User: The target is large ribosomal subunit protein uL5 from Haloarcula marismortui: SSESESGGDFHEMREPRIEKVVVHMGIGHGGRDLANAEDILGEITGQMPVRTKAKRTVGEFDIREGDPIGAKVTLRDEMAEEFLQTALPLAELATSQFDDTGNFSFGVEEHTEFPSQEYDPSIGIYGLDVTVNLVRPGYRVAKRDKASRSIPTKHRLNPADAVAFIESTYDVEVSE

The starting design is a 63-residue minibinder: QDFTDAEYIDIARLYYDALGYDGPIDMKFAVKNFKSRLARATAGETKEIIEKALAKRRARRAQ

In silico complex, binder last:
């Protein structure tokens, strides 16, 4: 079989990208508060959220397995990018928020910080938790240079690379 | 009442475990969200729920 040496050089494997962004609001119960959270999350993200149900019983919160306790949305591609453009400047980012695989999380304390949102006393204030998964597309495969028969474990983005990517892409500062 | 940061971290971990969340969590920022909501308890019920959970957790650890 023939190979294209100009188009298949693996150089673009070095650039990280956003795999997904998960935005969730943990309410701990159903009812009006959960409905409000779903509306807020839908307006902020432009995507219909799903309710999260308790994975197990937690007596401290009077939560039983299967109870509706929150709302979440998983954003990918352009929707994830658009969300991060708005949300990252609202966050206080620190290197400690990045794990050893380059994924990170942050919170937005008040939903009214988003441009689409106005304070409504009957609804109140809700916080959001955001997690961001980054990946480096494509593995570097040791193909003809060595007799390597196994692919190394997935090449993960390290925290320093993730921080640099986020700072440059979204023009934000990640403090030490 | 005055709950410690360590107690907020502990109860936040229980909460996120209940959500079934497997991704990275900055527990320092998760605690900030809980404490911020308590301080701004315009939703009332959220503050009461968190404080009840913290009190139950503290009581269990005293036994």
């Amino acid at each position: 079989s023939s190979e294209s040496e100009s188009g298949g050089d693996f150089h673009e494997m070095r650039e990280p990208r956003i795999e997904k962004v998960v935005v969730h609001m943990g309410i701990g119960h159903g009812g009006r508060d959960l409905a409000n959270a779903e509306d807020i999350l839908g307006e902020i993200t432009g995507q219909m959220p799903v309710r999260t149900k308790a994975k197990r019983t937690v007596g401290e919160f009077d939560i039983r397995e299967g109870d509706p306790i929150g709302a979440k949305v998983t954003l990918r591609d352009e929707m994830a990018e658009e969300f991060l453009q708005t949300a990252l400047p609202l966050a206080e980012l620190a290197t400690s928020q990045f794990d050893d695989t380059g994924n990170f999380s942050f919170g937005v304390e008040e939903h009214t910080e988003f441009p689409s949102q106005e304070y409504d006393p009957s609804i109140g204030i809700y916080g959001l938790d955001v997690t961001v998964n980054l990946v480096r597309p494509g593995y570097r495969v040791a193909k003809r240079d060595k007799a390597s028969r196994s692919i190394p474990t997935k090449h993960r983005l390290n925290p320093a690379d993730a921080v640099a990517f986020i700072e440059s892409t979204y023009d934000v500062e990640v403090s030490e | 009442q005055d709950f410690t940061d360590a107690e907020y971290i502990d109860i936040a971990r229980l909460y996120y475990d209940a959500l079934g969340y497997d991704g990275p969590i900055d527990m320092k920022f998760a605690v900030k969200n809980f404490k911020s909501r308590l301080a701004r308890a315009t939703a009332g019920e959220t503050k009461e729920i968190i404080e009840k959970a913290l009190a139950k957790r503290r009581a269990r650890r005293a036994q």

Where does it sit?

Reply: Its three helices cover target strands around H24, S105 and D129, nearby loops, and a helical patch bearing E60 and F61. Every structure and outcome here is computed, not measured.

User: What does D26N/R37N do to the starting design?

Reply: Predicted binding is essentially unchanged. The pose shifts, and binder residue 26 trades target Q97 and S105 for D99 and D100. Residue 37 hydrogen-bonds to target G107 and D129 instead of G26. The start remains the running best.

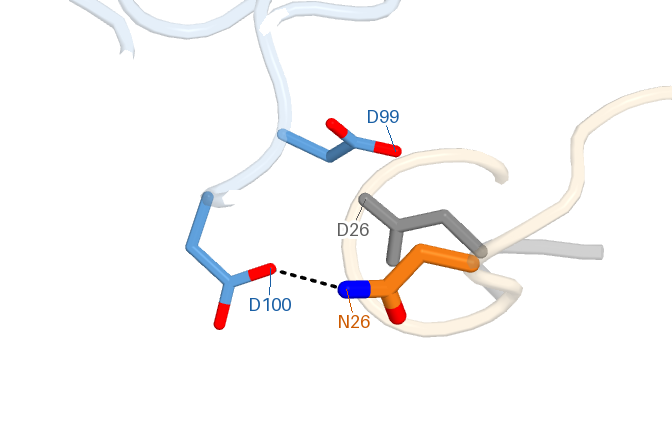
D26N near target D99 and D100, with the old side chain gray and overlaid on the new pose, the new one orange and target residues blue. The close-ups each come from a single predicted structure, whose polar contacts are dashed; the text goes by what most predictions agree on, which may be fewer bonds.

User: And K32H?

Reply: It ranks about level and is not kept. Histidine gives up lysine's salt bridges to target E92 and E109 and only grazes E109, so those bridges seem dispensable in this design.

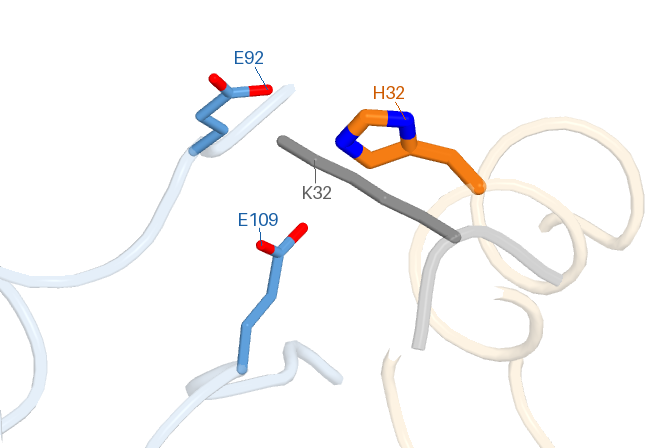
K32H beside target E92 and E109.

User: What about R37H?

Reply: The modelled interface is no better or worse, so arginine stays. Histidine keeps the hydrogen bond to the target's G26 backbone and adds one to D129, but binder R40 loses its salt bridge to target E110, perhaps offsetting the gain.

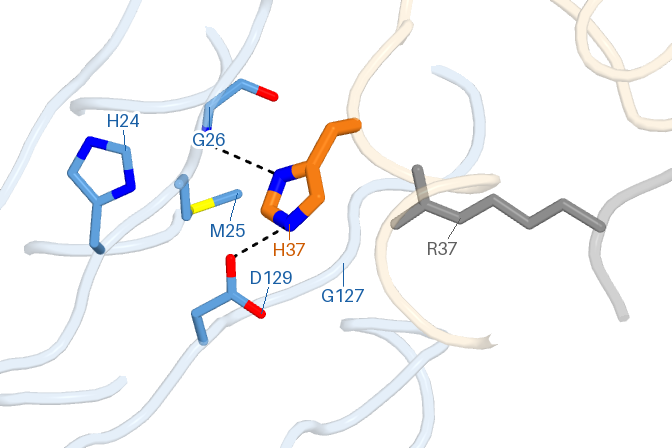
R37H, overlaid on the new pose, with target M25, G26 and D129.

User: How does I11L/D17E/S36R fare?

Reply: This step ranks higher and becomes the running best. In a shifted pose, the longer glutamate at binder position 17 forms a salt bridge with target R56. Binder R36 hydrogen-bonds to the target's E109 backbone and lies against I125, while binder L11 largely withdraws from target E60 and F61. Longer polar side chains may help, but no substitution is isolated.

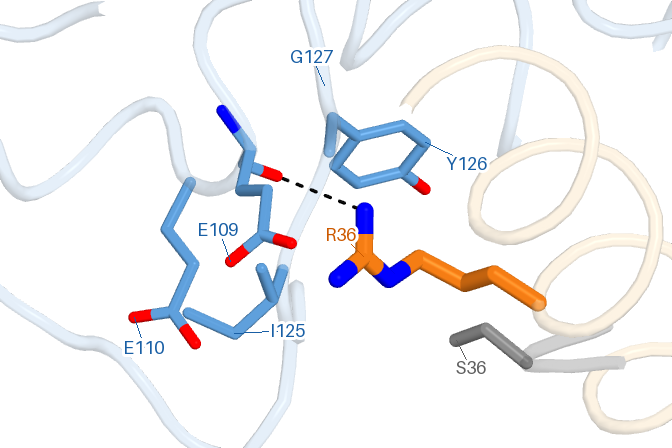
S36R, overlaid on the new pose, with target E109 and I125.

User: What comes of adding A41L/R60E?

Reply: The modelled interface improves, and both are carried forward. Leucine reaches target F61, where alanine had no stable contact, and the binder's new E60 pairs with target R56. Covering an aromatic ring and matching a charge are both plausible contributions.

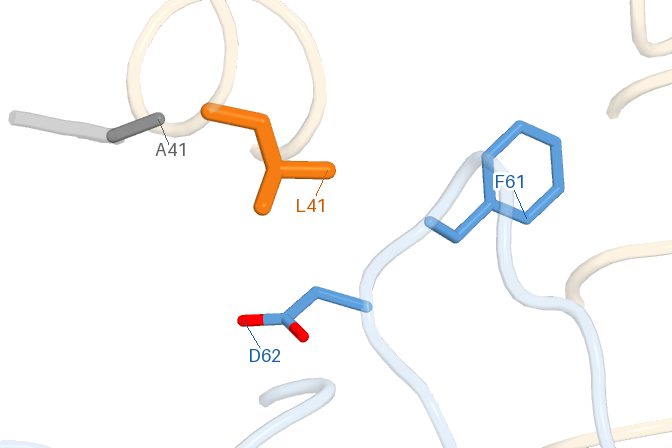
A41L near target F61 and D62.

User: And P24Y/R57D?

Reply: Predicted binding stays about the same, and neither is kept. Tyrosine retains proline's backbone hydrogen bond to target S105 and extends toward S96 and F98, but leaves N103. Aspartate removes a positive charge near target R56, with no net gain for the pair.

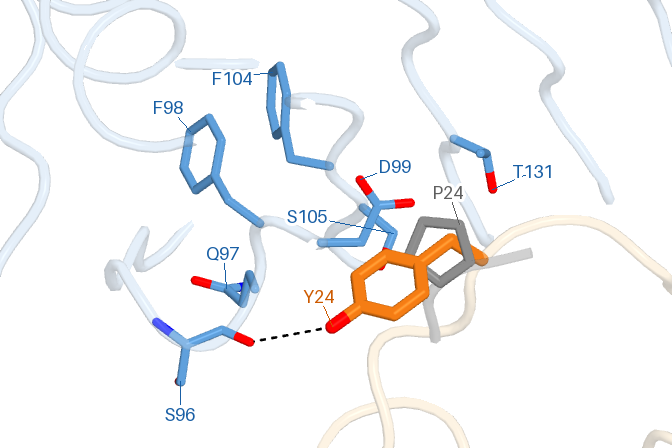
P24Y among target S96, F98, D99 and S105.

User: What happens with A18V/F29N?

Reply: Predicted binding is reduced, so the pair is dropped. Valine adds contact with target V58. Asparagine hydrogen-bonds to target L128 and D129 but gives up most of phenylalanine's broad contact across target G107 to E109 and G127 to D129. Losing the ring is a likely cost, though valine may share the blame.

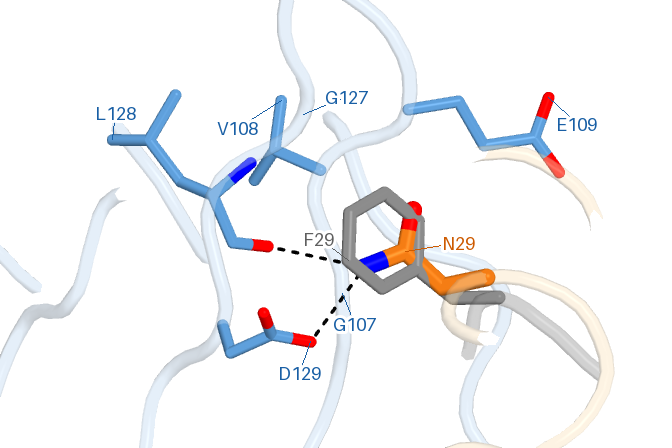
F29N with target G107, L128 and D129.

User: How about A6E/F29Y/E51R?

Reply: This step is computed to be favorable, giving a new running best. Tyrosine preserves the ring's contacts and adds a hydrogen bond to the target's L128 backbone. Binder E6 and R51 make no lasting target contact, so tyrosine is the simplest explanation, though unproven. The bridge from binder E60 to target R56 disappears, suggesting it is not essential.

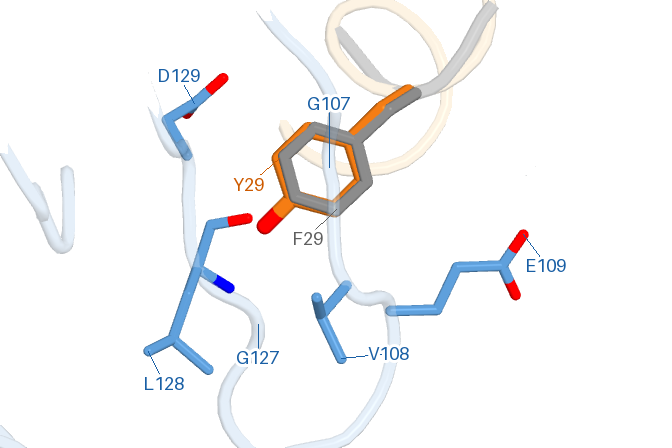
F29Y with target G107, E109, L128 and D129.

User: What does A55E do?

Reply: The ranking hardly moves, and alanine stays. Neither side chain engages the target from this spot on the binder's third helix.

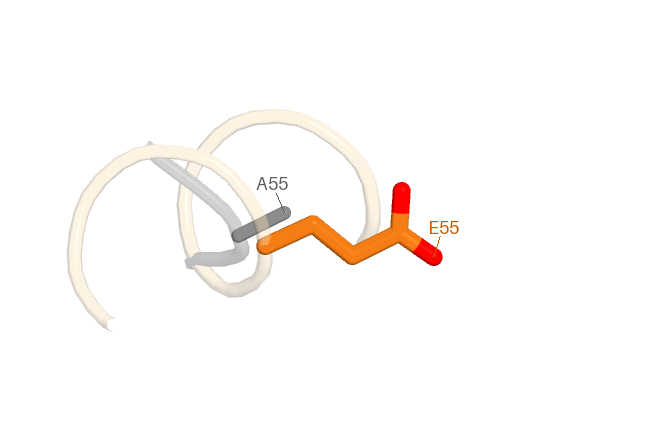
A55E, with no target residue close enough to draw.

User: And A43G?

Reply: Predicted binding is improved, and the substitution joins the running best. This binder loop position has no stable target contact before or after. Binder R40 gains a hydrogen bond to target H29, perhaps because glycine lets the loop adjust, but the contacts do not settle the cause.

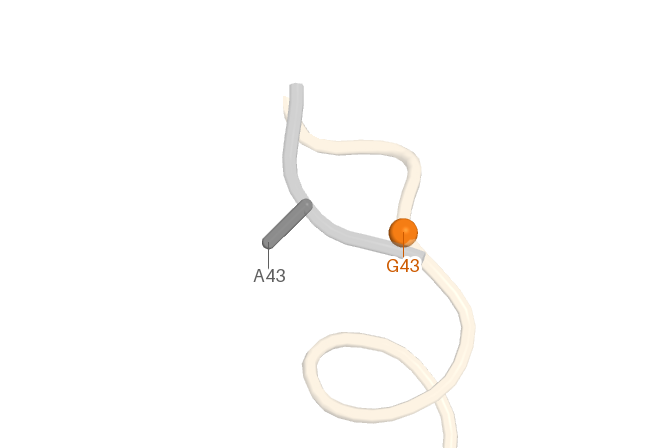
A43G, with no target residue near enough to show.

User: What about L14M/L41V/I50M?

Reply: It ranks about the same and is set aside. Both methionines still touch target F61, but binder residue 14 loses target V58 and residue 50 loses target E60. The shorter valine no longer reaches F61. This patch seems to tolerate some reshuffling of hydrophobic side chains.

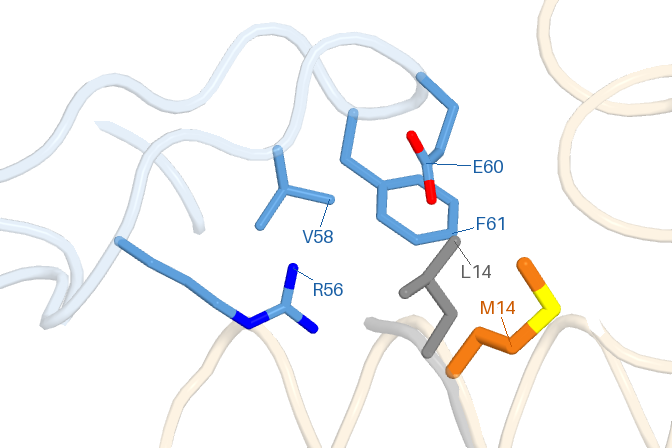
L14M near target V58 and F61.

User: How does A18W/Y29L/I50N turn out?

Reply: It is far less likely to bind, by the model, and is discarded. The binder cannot be placed reliably, so its new contacts are unknown. Tryptophan may crowd the spot where alanine meets target K55 and I63, leucine removes the ring beside target L128, and asparagine makes a partner of target F61 polar.

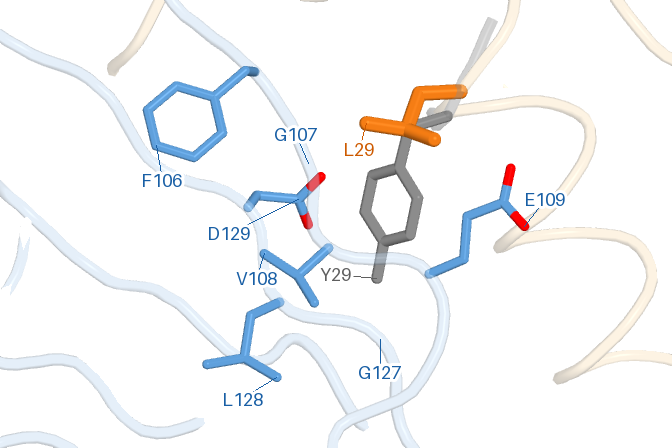
Y29L with target G107, L128 and D129.

User: And E17S/A18V/Y29N?

Reply: The modelled interface deteriorates, so the running best stands. Serine replaces the salt bridge to target R56 with a hydrogen bond, while valine touches more of that target loop. Asparagine keeps the bond to target L128 but covers much less surface, suggesting that this bond cannot stand in for the ring. As before, valine's effect cannot be separated.

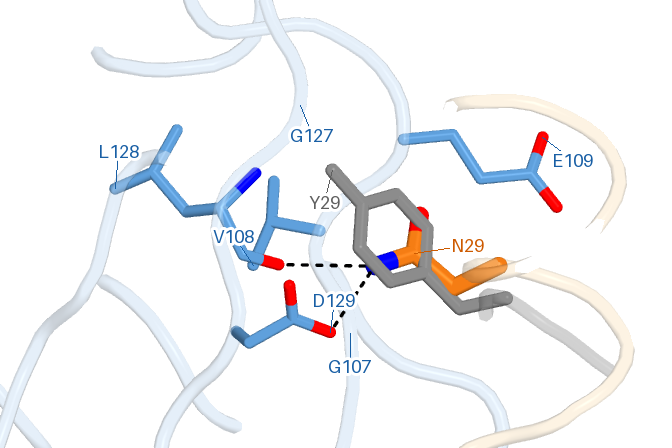
Y29N beside target G107, L128 and D129.

User: What follows from L14W/L19H/R37D?

Reply: This step ranks lower and is not kept. Tryptophan still meets target V58 and F61, but histidine loses leucine's contact with target H24. Aspartate forfeits arginine's hydrogen bonds to target H29 and the G28 and F61 backbones. Binder position 37 accepted asparagine and histidine before that network formed, so any cost there may reflect the newer pose or the negative charge.

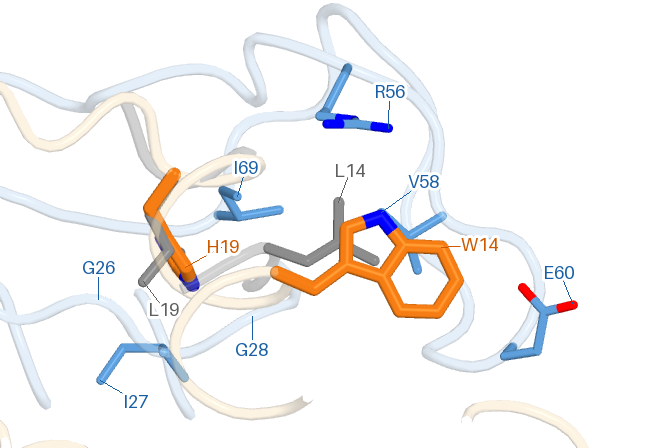
L19H and L14W with target G26, V58 and I69.

User: What about Y21L/I25N/L41M?

Reply: Predicted binding is sharply reduced, and all three are dropped. No dependable pose emerges to explain it. In the running best, binder Y21 rests against target H24 and D129, so losing its ring may matter. Binder I25 only brushes the target but might support the fold, and binder L41 touches target F61.

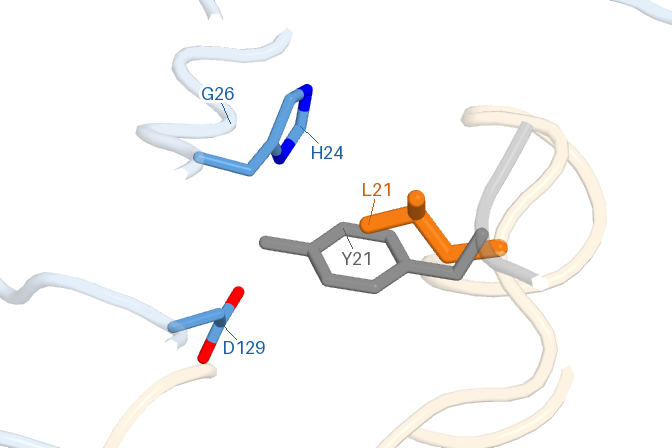
Y21L with target H24, G26 and D129.

User: And K32Y?

Reply: It is computed to be unfavorable, so lysine stays. Tyrosine still touches target E109 but cannot form the salt bridge. Binder K28 also loses its bridge to target E92, and binder R36 its bond to the E109 backbone. Since histidine was tolerated earlier, this wider disturbance may matter more than the charge alone.

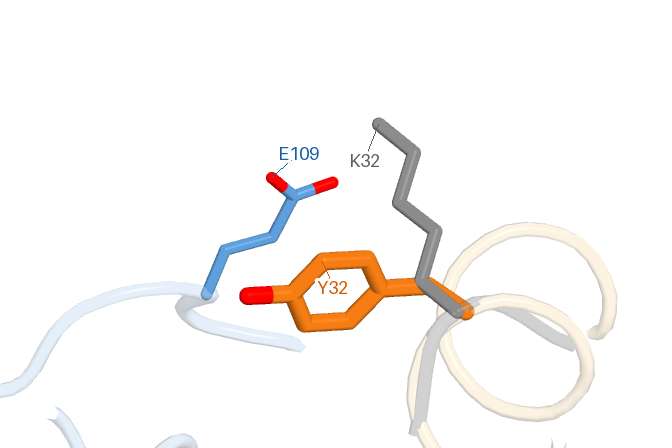
K32Y beside target E109.

User: How does E17D/A55I do?

Reply: It ranks lower and is left out. Aspartate keeps the salt bridge to target R56 and isoleucine has no stable target contact, so direct contacts do not explain the decline. Elsewhere, binder Y21 loses target H24 and binder R40 loses target H29, which may contribute.

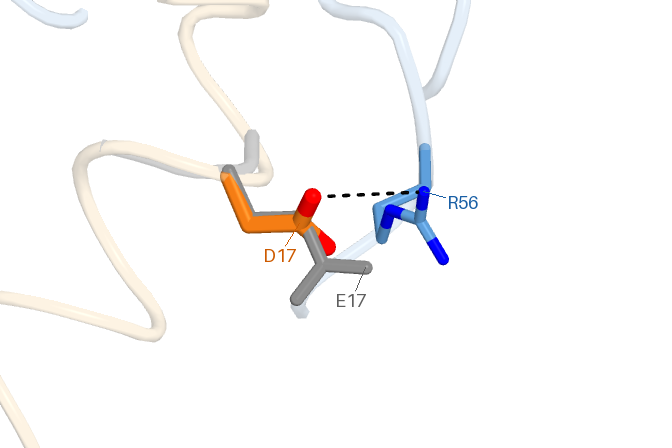
E17D beside target R56.

User: What does Y21K/Y29S do?

Reply: The modelled interface deteriorates greatly, and neither is kept. Lysine stays near target D129 and hydrogen-bonds to T131 but leaves H24. Serine offers only a bond to the target's G107 backbone in place of tyrosine's broad contact. Binder R37 also loses its bonds to target G28 and F61. The new polar contacts appear to be poor replacements for the rings.

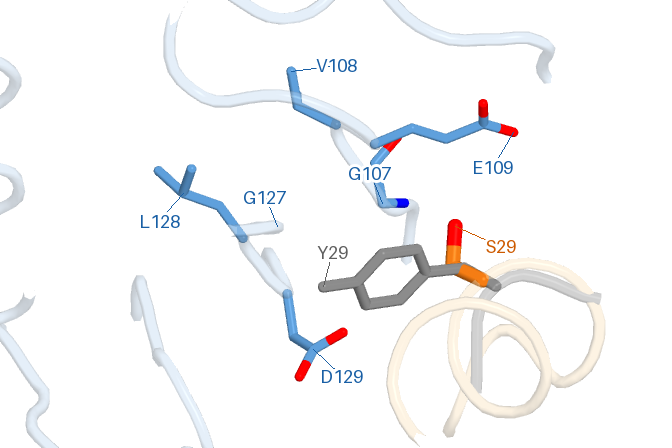
Y29S with target G107, E109 and D129.

User: Which design is best overall?

Reply: The one carrying A6E/I11L/D17E/F29Y/S36R/A41L/A43G/E51R/R60E ranks far higher than the start, and its interface is predicted with confidence. Its sequence is: QDFTDEEYIDLARLYYEALGYDGPIDMKYAVKNFKRRLARLTGGETKEIIRKALAKRRAERAQ

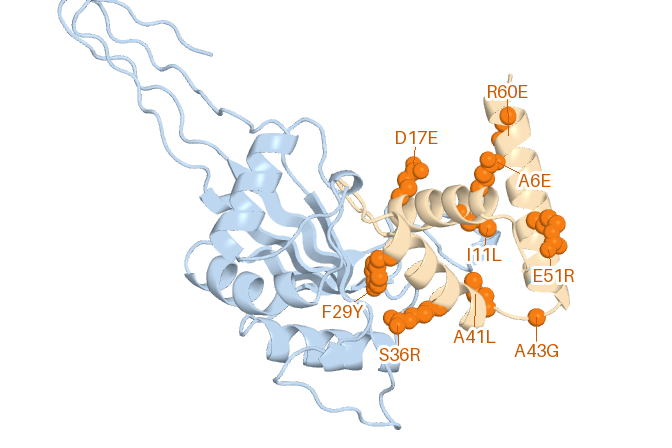
The whole final complex, with the target pale blue, the binder pale orange and side chains that differ from the start as orange spheres.

User: What does this target want from a binder?

Reply: The predictions favor aromatic rings against the target's strands: binder Y29 across G107 and G127 to D129, bonding to the L128 backbone, and binder Y21 against target H24 and D129. They also favor hydrophobic side chains around target F61, supplied by binder L11, L14, Y15, F34, L41 and I50, with some latitude in shape.

Around these, the favored design has complementary polar groups: binder E17 for target R56, binder K28 and K32 for target E92 and E109, and binder R37 and R40 for the target's H29 loop. Glycine is favored at binder position 43, even without target contact.

The predictions disfavor tyrosine at binder position 32, along with combinations that remove the ring at 21 or 29, enlarge A18 or make 37 acidic. Those combined substitutions are never isolated, so their individual costs remain inferences.